Target, the addiction module toxin RelE: MVEKRLLWSGTSKADLKAFPADARRVAGYQLWLVQLGRNPDDWKPLPTVGIGVKEIRIHTGREHRVIYIASFGEGIYVLHAFEKKTRKTSKPDLELAGSRLREVIRRHRAREAERR

Starting antibody Fv: VH: QVQLLESGGKLVKPGGSLRLSCAASGFTFSVYFMIWIRQAPGKGLEWISYISSSSDYIIYADSLMGRFTISRDNAKNSLYLQMNSLRTEDTAVYYCARALYTLRNGAKIYVGIQHWGQGTLVTVSS VL: DIVMTQSPLSLPVTPGEPASISCRSSQSLLAKDGNTYLEWYLQKPGQSPQLLIYLVSNRASGVPDRFSGSGSGTDFTLKISRVEAEDAGVYYCMQNSGPLWTFGGGTKVEIK

A model of the two together, with the target as the first chain:
């Protein structure tokens, strides 16, 4: 088995790089675990965003989240990275992740149609 | 055959800089994370750093205090370690390494360091 | 960092006798995925290290069945049921249960 590729949706890479250094290091490790075929240490499913969508939960004195999906053969899509200001993930953050997932699905369908 | 061949080790004065290289062959280098490990003469093994296949994730042992930089060139199948502000305690054989994966419950996981290079000796002395 | 403490530091052994090496970690090596990421390596004189055991008790390819690993939590053991001359060298335990990897200090096995 080889390390799966990370694929970044929208501004998600820049957003993750803007995390405080400690949160960025934790996020990097958790995504690397996913690249190695493991689950993150602390995660939950987000079925309201889509089947197979997961949220990495990062605790470093502040709360950060990374929303991703690993169901596609080309790699792992990082859909959104953000600081959580409230106990629940906000509706705008879930909607942004959902919008980015629909774009991923649209491009995936287009690639499948071209192979046929 | 998987092969890892380190080079660049030599005598360097304290405060100096040195870049180590590791040439990889016998596997698809660009899809594997890579590892540096060192061993001071007569001492034990010490992990230094690893780098993901795309260089998106890099981590160092805390003891290095920001003096070393790992990098890779996937087009050249090469791994690098840039060492700056060298100290006598950095005297060691430096190993390039690649991991073993196994299947567990239908998923592949990293489980150990199967492939080690021969090592290259760095000596930091006045 | 997780500290890995090995004992003994040196172990002289008569060929054909058993040997036992201990490794203790400063915290549990049980990862959230239910696996315990504890490995054993052998470095024979003048050679690079070689993997013997991964995930506490699994022998790497080509490793003789006289080598066995056991343990859980913070306490681990490598056993050699009948030591052979080729088993001489320094044995290291290693953990990779988190992002920072650490080795034990090593146990030198000498054949008397």

The site comprised RelE's N-terminal segment, a helical face bearing Tyr29, Trp32 and Leu36, and a loop carrying Arg38 and Asp41. VH Phe33, Tyr50 and Tyr57 lay against the helix, while VL Asp33 formed a salt bridge with Arg38. Antibody residues, numbered sequentially along each chain, are marked VH or VL; all others are RelE's. All structures and effects on binding were computed, and none was measured.

## VL G98S

G98S in CDR-L3 weakened predicted binding. VL Gly98 had only grazed Tyr29, and the mutant could not be placed reliably on RelE. The position may require glycine's small size or backbone freedom.

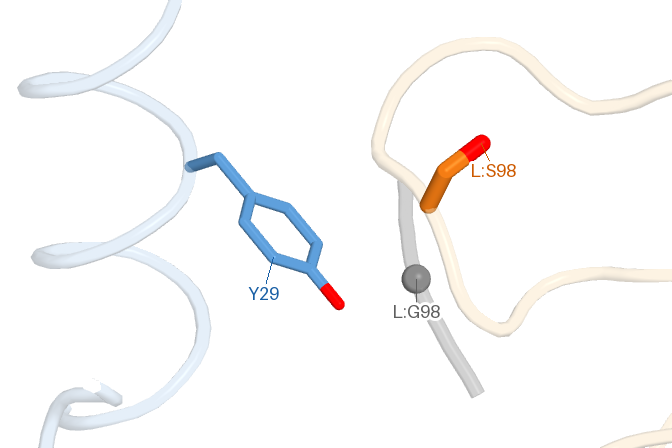
VL G98S near Tyr29, with the old side chain gray, the new one orange and target residues blue. Only one of the repeated predictions is pictured each time, with dashes for its possible hydrogen bonds; only those that persist from model to model count as bonds in the text.

## VH V31I

Predicted binding after V31I in CDR-H1 improved greatly, and this mutant became the parent. VH Val31 had rested on Val2 and shared a backbone hydrogen bond with Glu3, whereas isoleucine merely brushed Met1 and Val2.

The whole pose shifted, however. VH Asp56 exchanged a salt bridge with Lys13 for a hydrogen bond to Gln35, VH Lys108 replaced VH Tyr101 against Leu36, and VH Ala107 reached Gly37. The benefit probably came from this reseating.

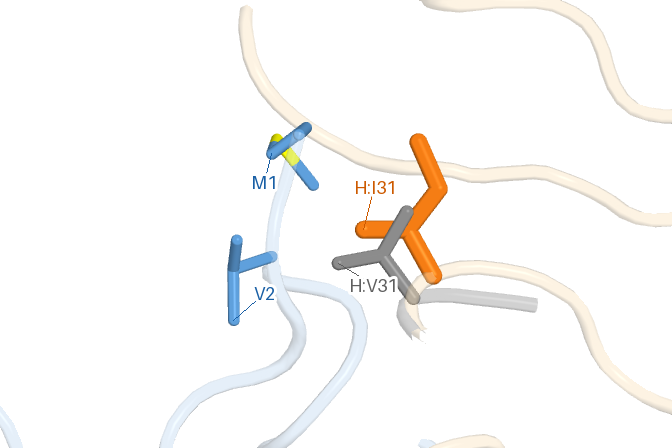
VH V31I beside Met1 and Val2, with the old binder laid onto the new pose.

## VH S52A/K108V

Relative to the parent, S52A/K108V weakened the modelled association. Position 52 remained marginal to Glu3 and Trp32. Valine at 108, in CDR-H3, kept the backbone hydrogen bond with Leu36 but lost lysine's hydrogen bond to the Met1 backbone and its packing on both residues. VH Tyr110 also left Trp32. The shorter side chain at 108 was the likelier cause, although neither mutation was tested alone.

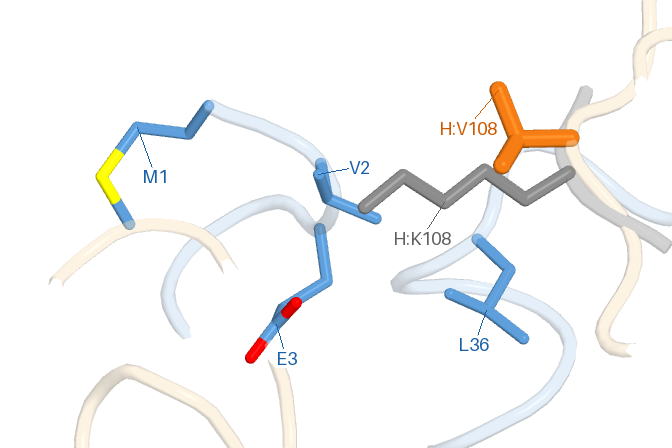
VH K108V with Met1, Val2, Glu3 and Leu36.

## VH F33L

The F33L mutant was predicted to be a far stronger binder and became the parent. Leucine in CDR-H1 packed on Trp32, as phenylalanine had. Elsewhere, VH Lys108 gained a salt bridge with Glu3 and VH Tyr101 a hydrogen bond to the Met1 backbone, while VH Ser53 lost a backbone hydrogen bond with Glu3. The smaller hydrophobe may have let CDR-H3 settle against the N-terminus.

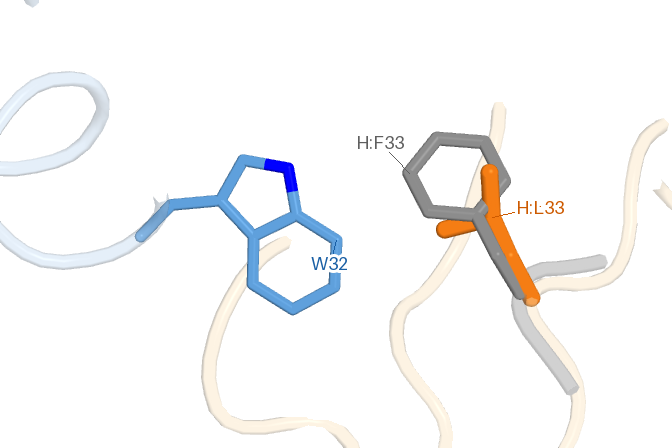
VH F33L against Trp32.

## VH A107D

A107D in CDR-H3 lowered the predicted affinity. Alanine had fitted against Gly37 and Arg38; aspartate kept only Arg38 and formed no salt bridge with it. A carboxylate is costly to desolvate without such a partner, which may explain the loss.

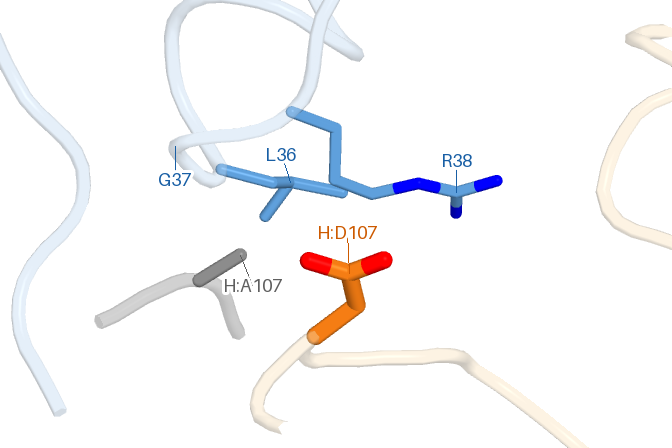
VH A107D beside Leu36, Gly37 and Arg38.

## VH G106R/VL P99V

Computed binding after VH G106R/VL P99V deteriorated. Arginine in CDR-H3, like the glycine before it, scarcely reached Met1 and Leu36. Valine in CDR-L3 kept proline's contact with Tyr29 and added Arg25. These contacts neither explained the decline nor showed which mutation caused it.

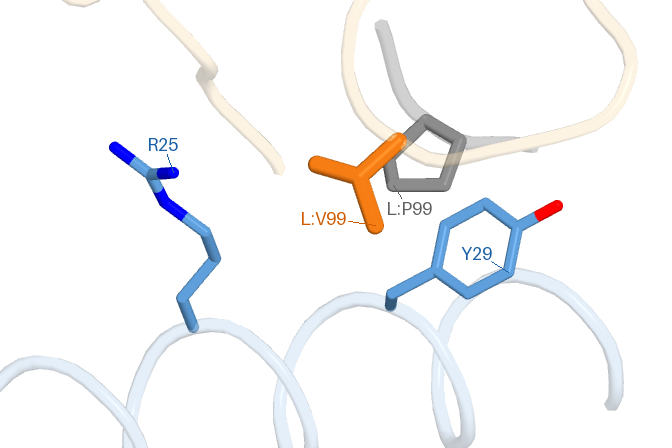
VL P99V with Arg25 and Tyr29.

## VH L33N/VL A31Y

Compared with the parent, VH L33N/VL A31Y greatly weakened the predicted association. No dependable pose emerged. Asparagine put a polar amide where leucine had covered Trp32, and tyrosine added bulk in CDR-L1 where alanine had just skirted Arg38. Either could have disrupted the fit.

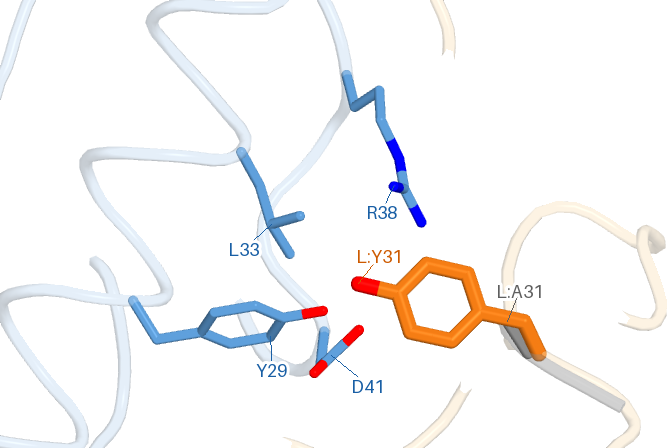
VL A31Y laid onto the parent's pose, with RelE Tyr29, Leu33, Arg38 and Asp41.

## VH S53Y

The S53Y mutant was about equal to the parent in predicted binding and was not retained. Serine in CDR-H2 had hydrogen-bonded to Glu3; tyrosine bonded to that residue's backbone and packed on Val2 and Glu3. VH Ile31 gained packing on Val2, but VH Tyr101 lost its bond to Met1, so gains and losses apparently cancelled.

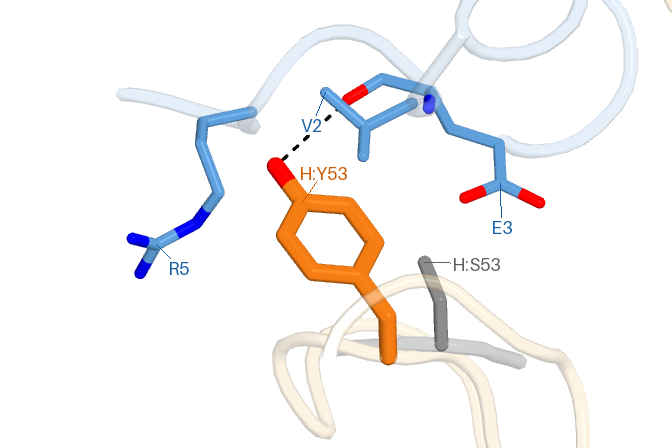
VH S53Y with Val2, Glu3 and Arg5.

## VL P99V

P99V on its own reduced predicted binding. Valine again touched Arg25 as well as Tyr29, and VH Tyr50 gained packing on Trp32, yet the added contact did not pay. Proline's ring may have held CDR-L3 in a useful shape. This mutation could therefore account for the earlier double mutant's decline without any contribution from VH G106R.

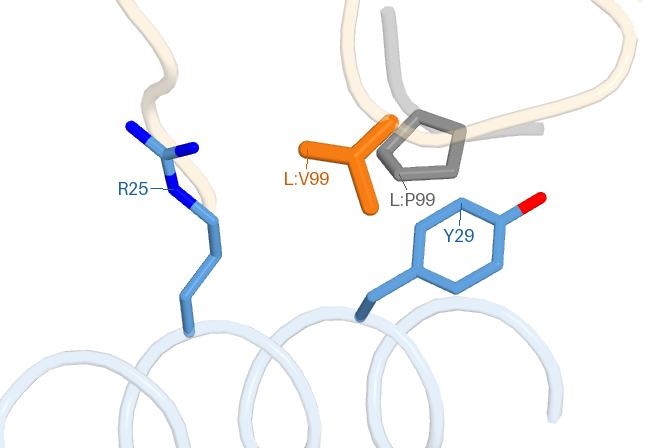
VL P99V alone, beside Arg25 and Tyr29.

## VH K108W

Modelled binding after K108W fell sharply. Lysine had lain along Met1, Glu3 and Leu36, pairing with the Glu3 carboxylate and hydrogen-bonding to the Met1 and Leu36 backbones. Tryptophan retained only packing on Met1, from which VH Tyr101 and Leu103 disengaged. A rigid, neutral ring seemed a poor substitute for a flexible chain with a positive tip.

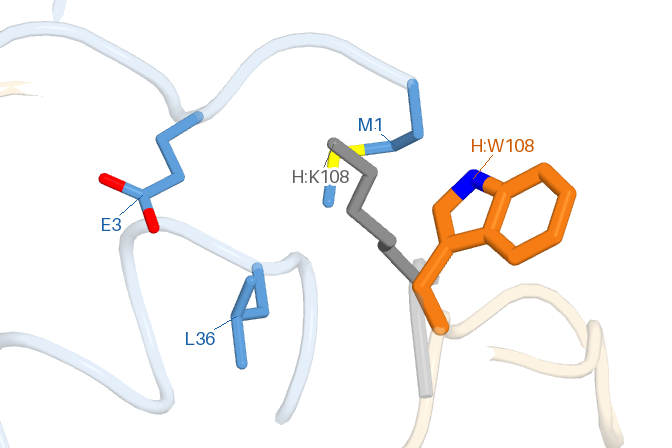
VH K108W with Met1, Glu3 and Leu36.

## VH D56R/G106P

Relative to the parent, D56R/G106P severely weakened the computed association. The complex had no well-defined pose. Arginine replaced Gln35's hydrogen-bond partner and brought positive charge near Lys4 and Arg5, while proline constrained CDR-H3 where glycine had skimmed Met1 and Leu36. Repulsion and loop strain were both plausible causes.

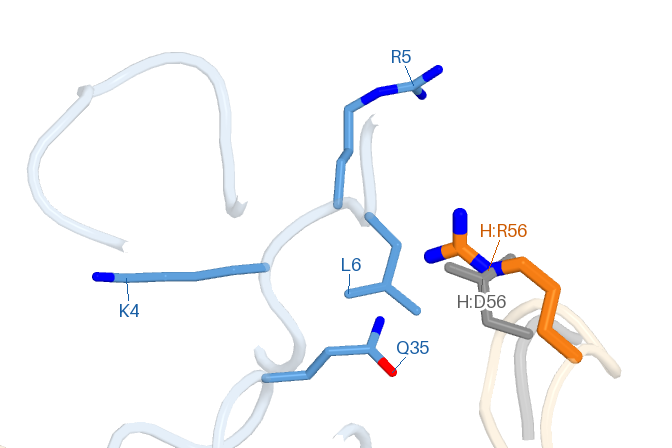
VH D56R near Lys4, Arg5, Leu6 and Gln35.

## VH Y110D

The Y110D mutant was expected to bind far more weakly than the parent. Tyrosine in CDR-H3 had covered Trp32 and Leu36 while hydrogen-bonding to Glu3. Aspartate made no lasting contact, and the salt bridge from VH Lys108 to Glu3 vanished too. The short acid probably left the hydrophobic patch uncovered and repelled Glu3.

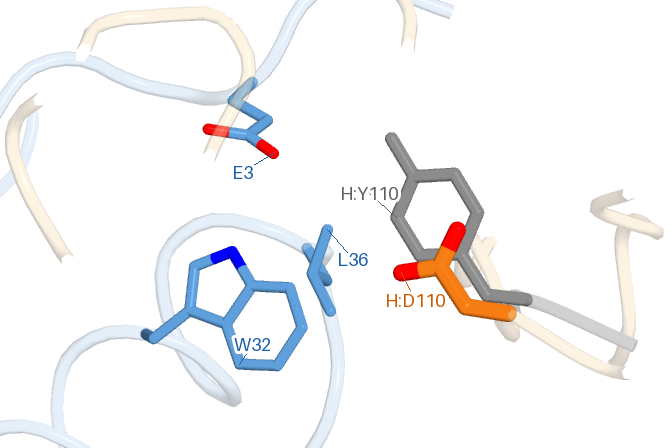
VH Y110D with Glu3, Trp32 and Leu36.

## VH D56E/Y57F

D56E/Y57F in CDR-H2 strengthened predicted binding, and this mutant became the parent. Glutamate, a methylene longer than aspartate, kept the bond to Gln35 and reached Arg5 and Leu6, packing on both and adding a salt bridge to Arg5 and a hydrogen bond to the Leu6 backbone. Phenylalanine preserved tyrosine's packing on Gly28, Tyr29 and Trp32, and VH Tyr50 also engaged Trp32. The contacts pointed to glutamate, but its effect was not isolated.

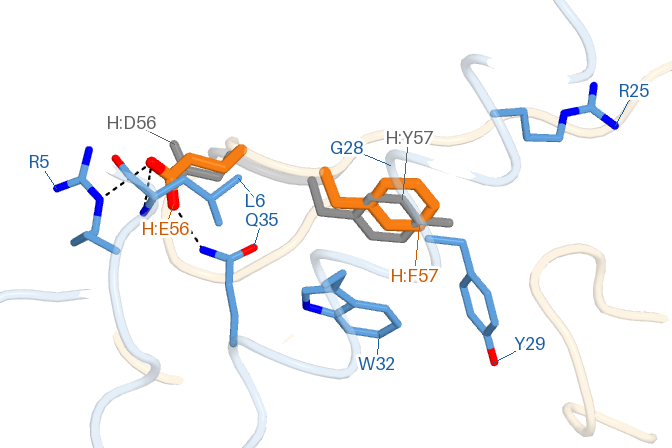
VH D56E/Y57F with Arg5, Leu6, Arg25, Gly28, Tyr29, Trp32 and Gln35.

## VH K108E

Predicted binding after K108E deteriorated greatly. Glutamate kept only packing on Met1, losing the salt bridge with Glu3 and the hydrogen bonds to Met1 and Leu36. Charge reversal beside Glu3 was presumably repulsive. Like valine and tryptophan, glutamate lacked lysine's combination of reach and positive charge.

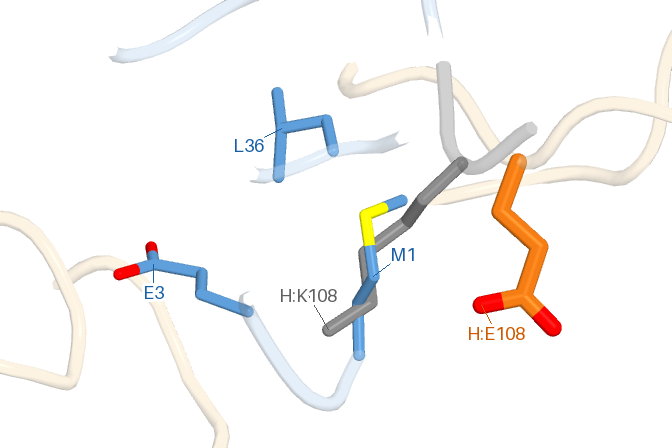
VH K108E with Met1, Glu3 and Leu36.

## What RelE asks of a binder

The best design, VH V31I/F33L/D56E/Y57F with VL unchanged, was predicted to bind far better than the starting Fv: VH: QVQLLESGGKLVKPGGSLRLSCAASGFTFSIYLMIWIRQAPGKGLEWISYISSSSEFIIYADSLMGRFTISRDNAKNSLYLQMNSLRTEDTAVYYCARALYTLRNGAKIYVGIQHWGQGTLVTVSS VL: DIVMTQSPLSLPVTPGEPASISCRSSQSLLAKDGNTYLEWYLQKPGQSPQLLIYLVSNRASGVPDRFSGSGSGTDFTLKISRVEAEDAGVYYCMQNSGPLWTFGGGTKVEIK

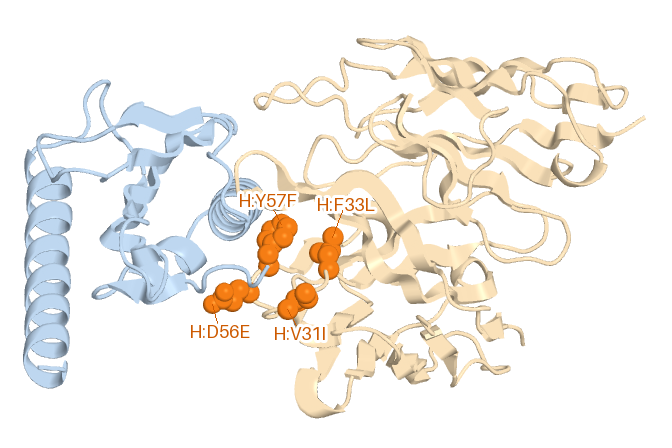
The final complex, with RelE pale blue, the Fv pale orange and side chains differing from the start as orange spheres.

The predictions favored hydrophobic cover for Trp32 and its neighbors: leucine rather than phenylalanine at VH 33, an aromatic ring at VH 57, and tyrosine at VH 110, which also bonded to Glu3. Around this core they favored complementary charges, with VH Lys108 meeting Glu3 and a long acid at VH 56 reaching Arg5. Salt bridges from VL Asp33 to Arg38 and VH Asp62 to Arg25 were also present, though untested. Isoleucine was preferred at VH 31, apparently for its effect on the pose.

They argued for keeping VH Ala107, VL Gly98 and VL Pro99, and against acids at VH 107, 108 or 110 or a bulky ring at VH 108. Extra contact alone, as at VH 53 and VL 99, brought no predicted gain.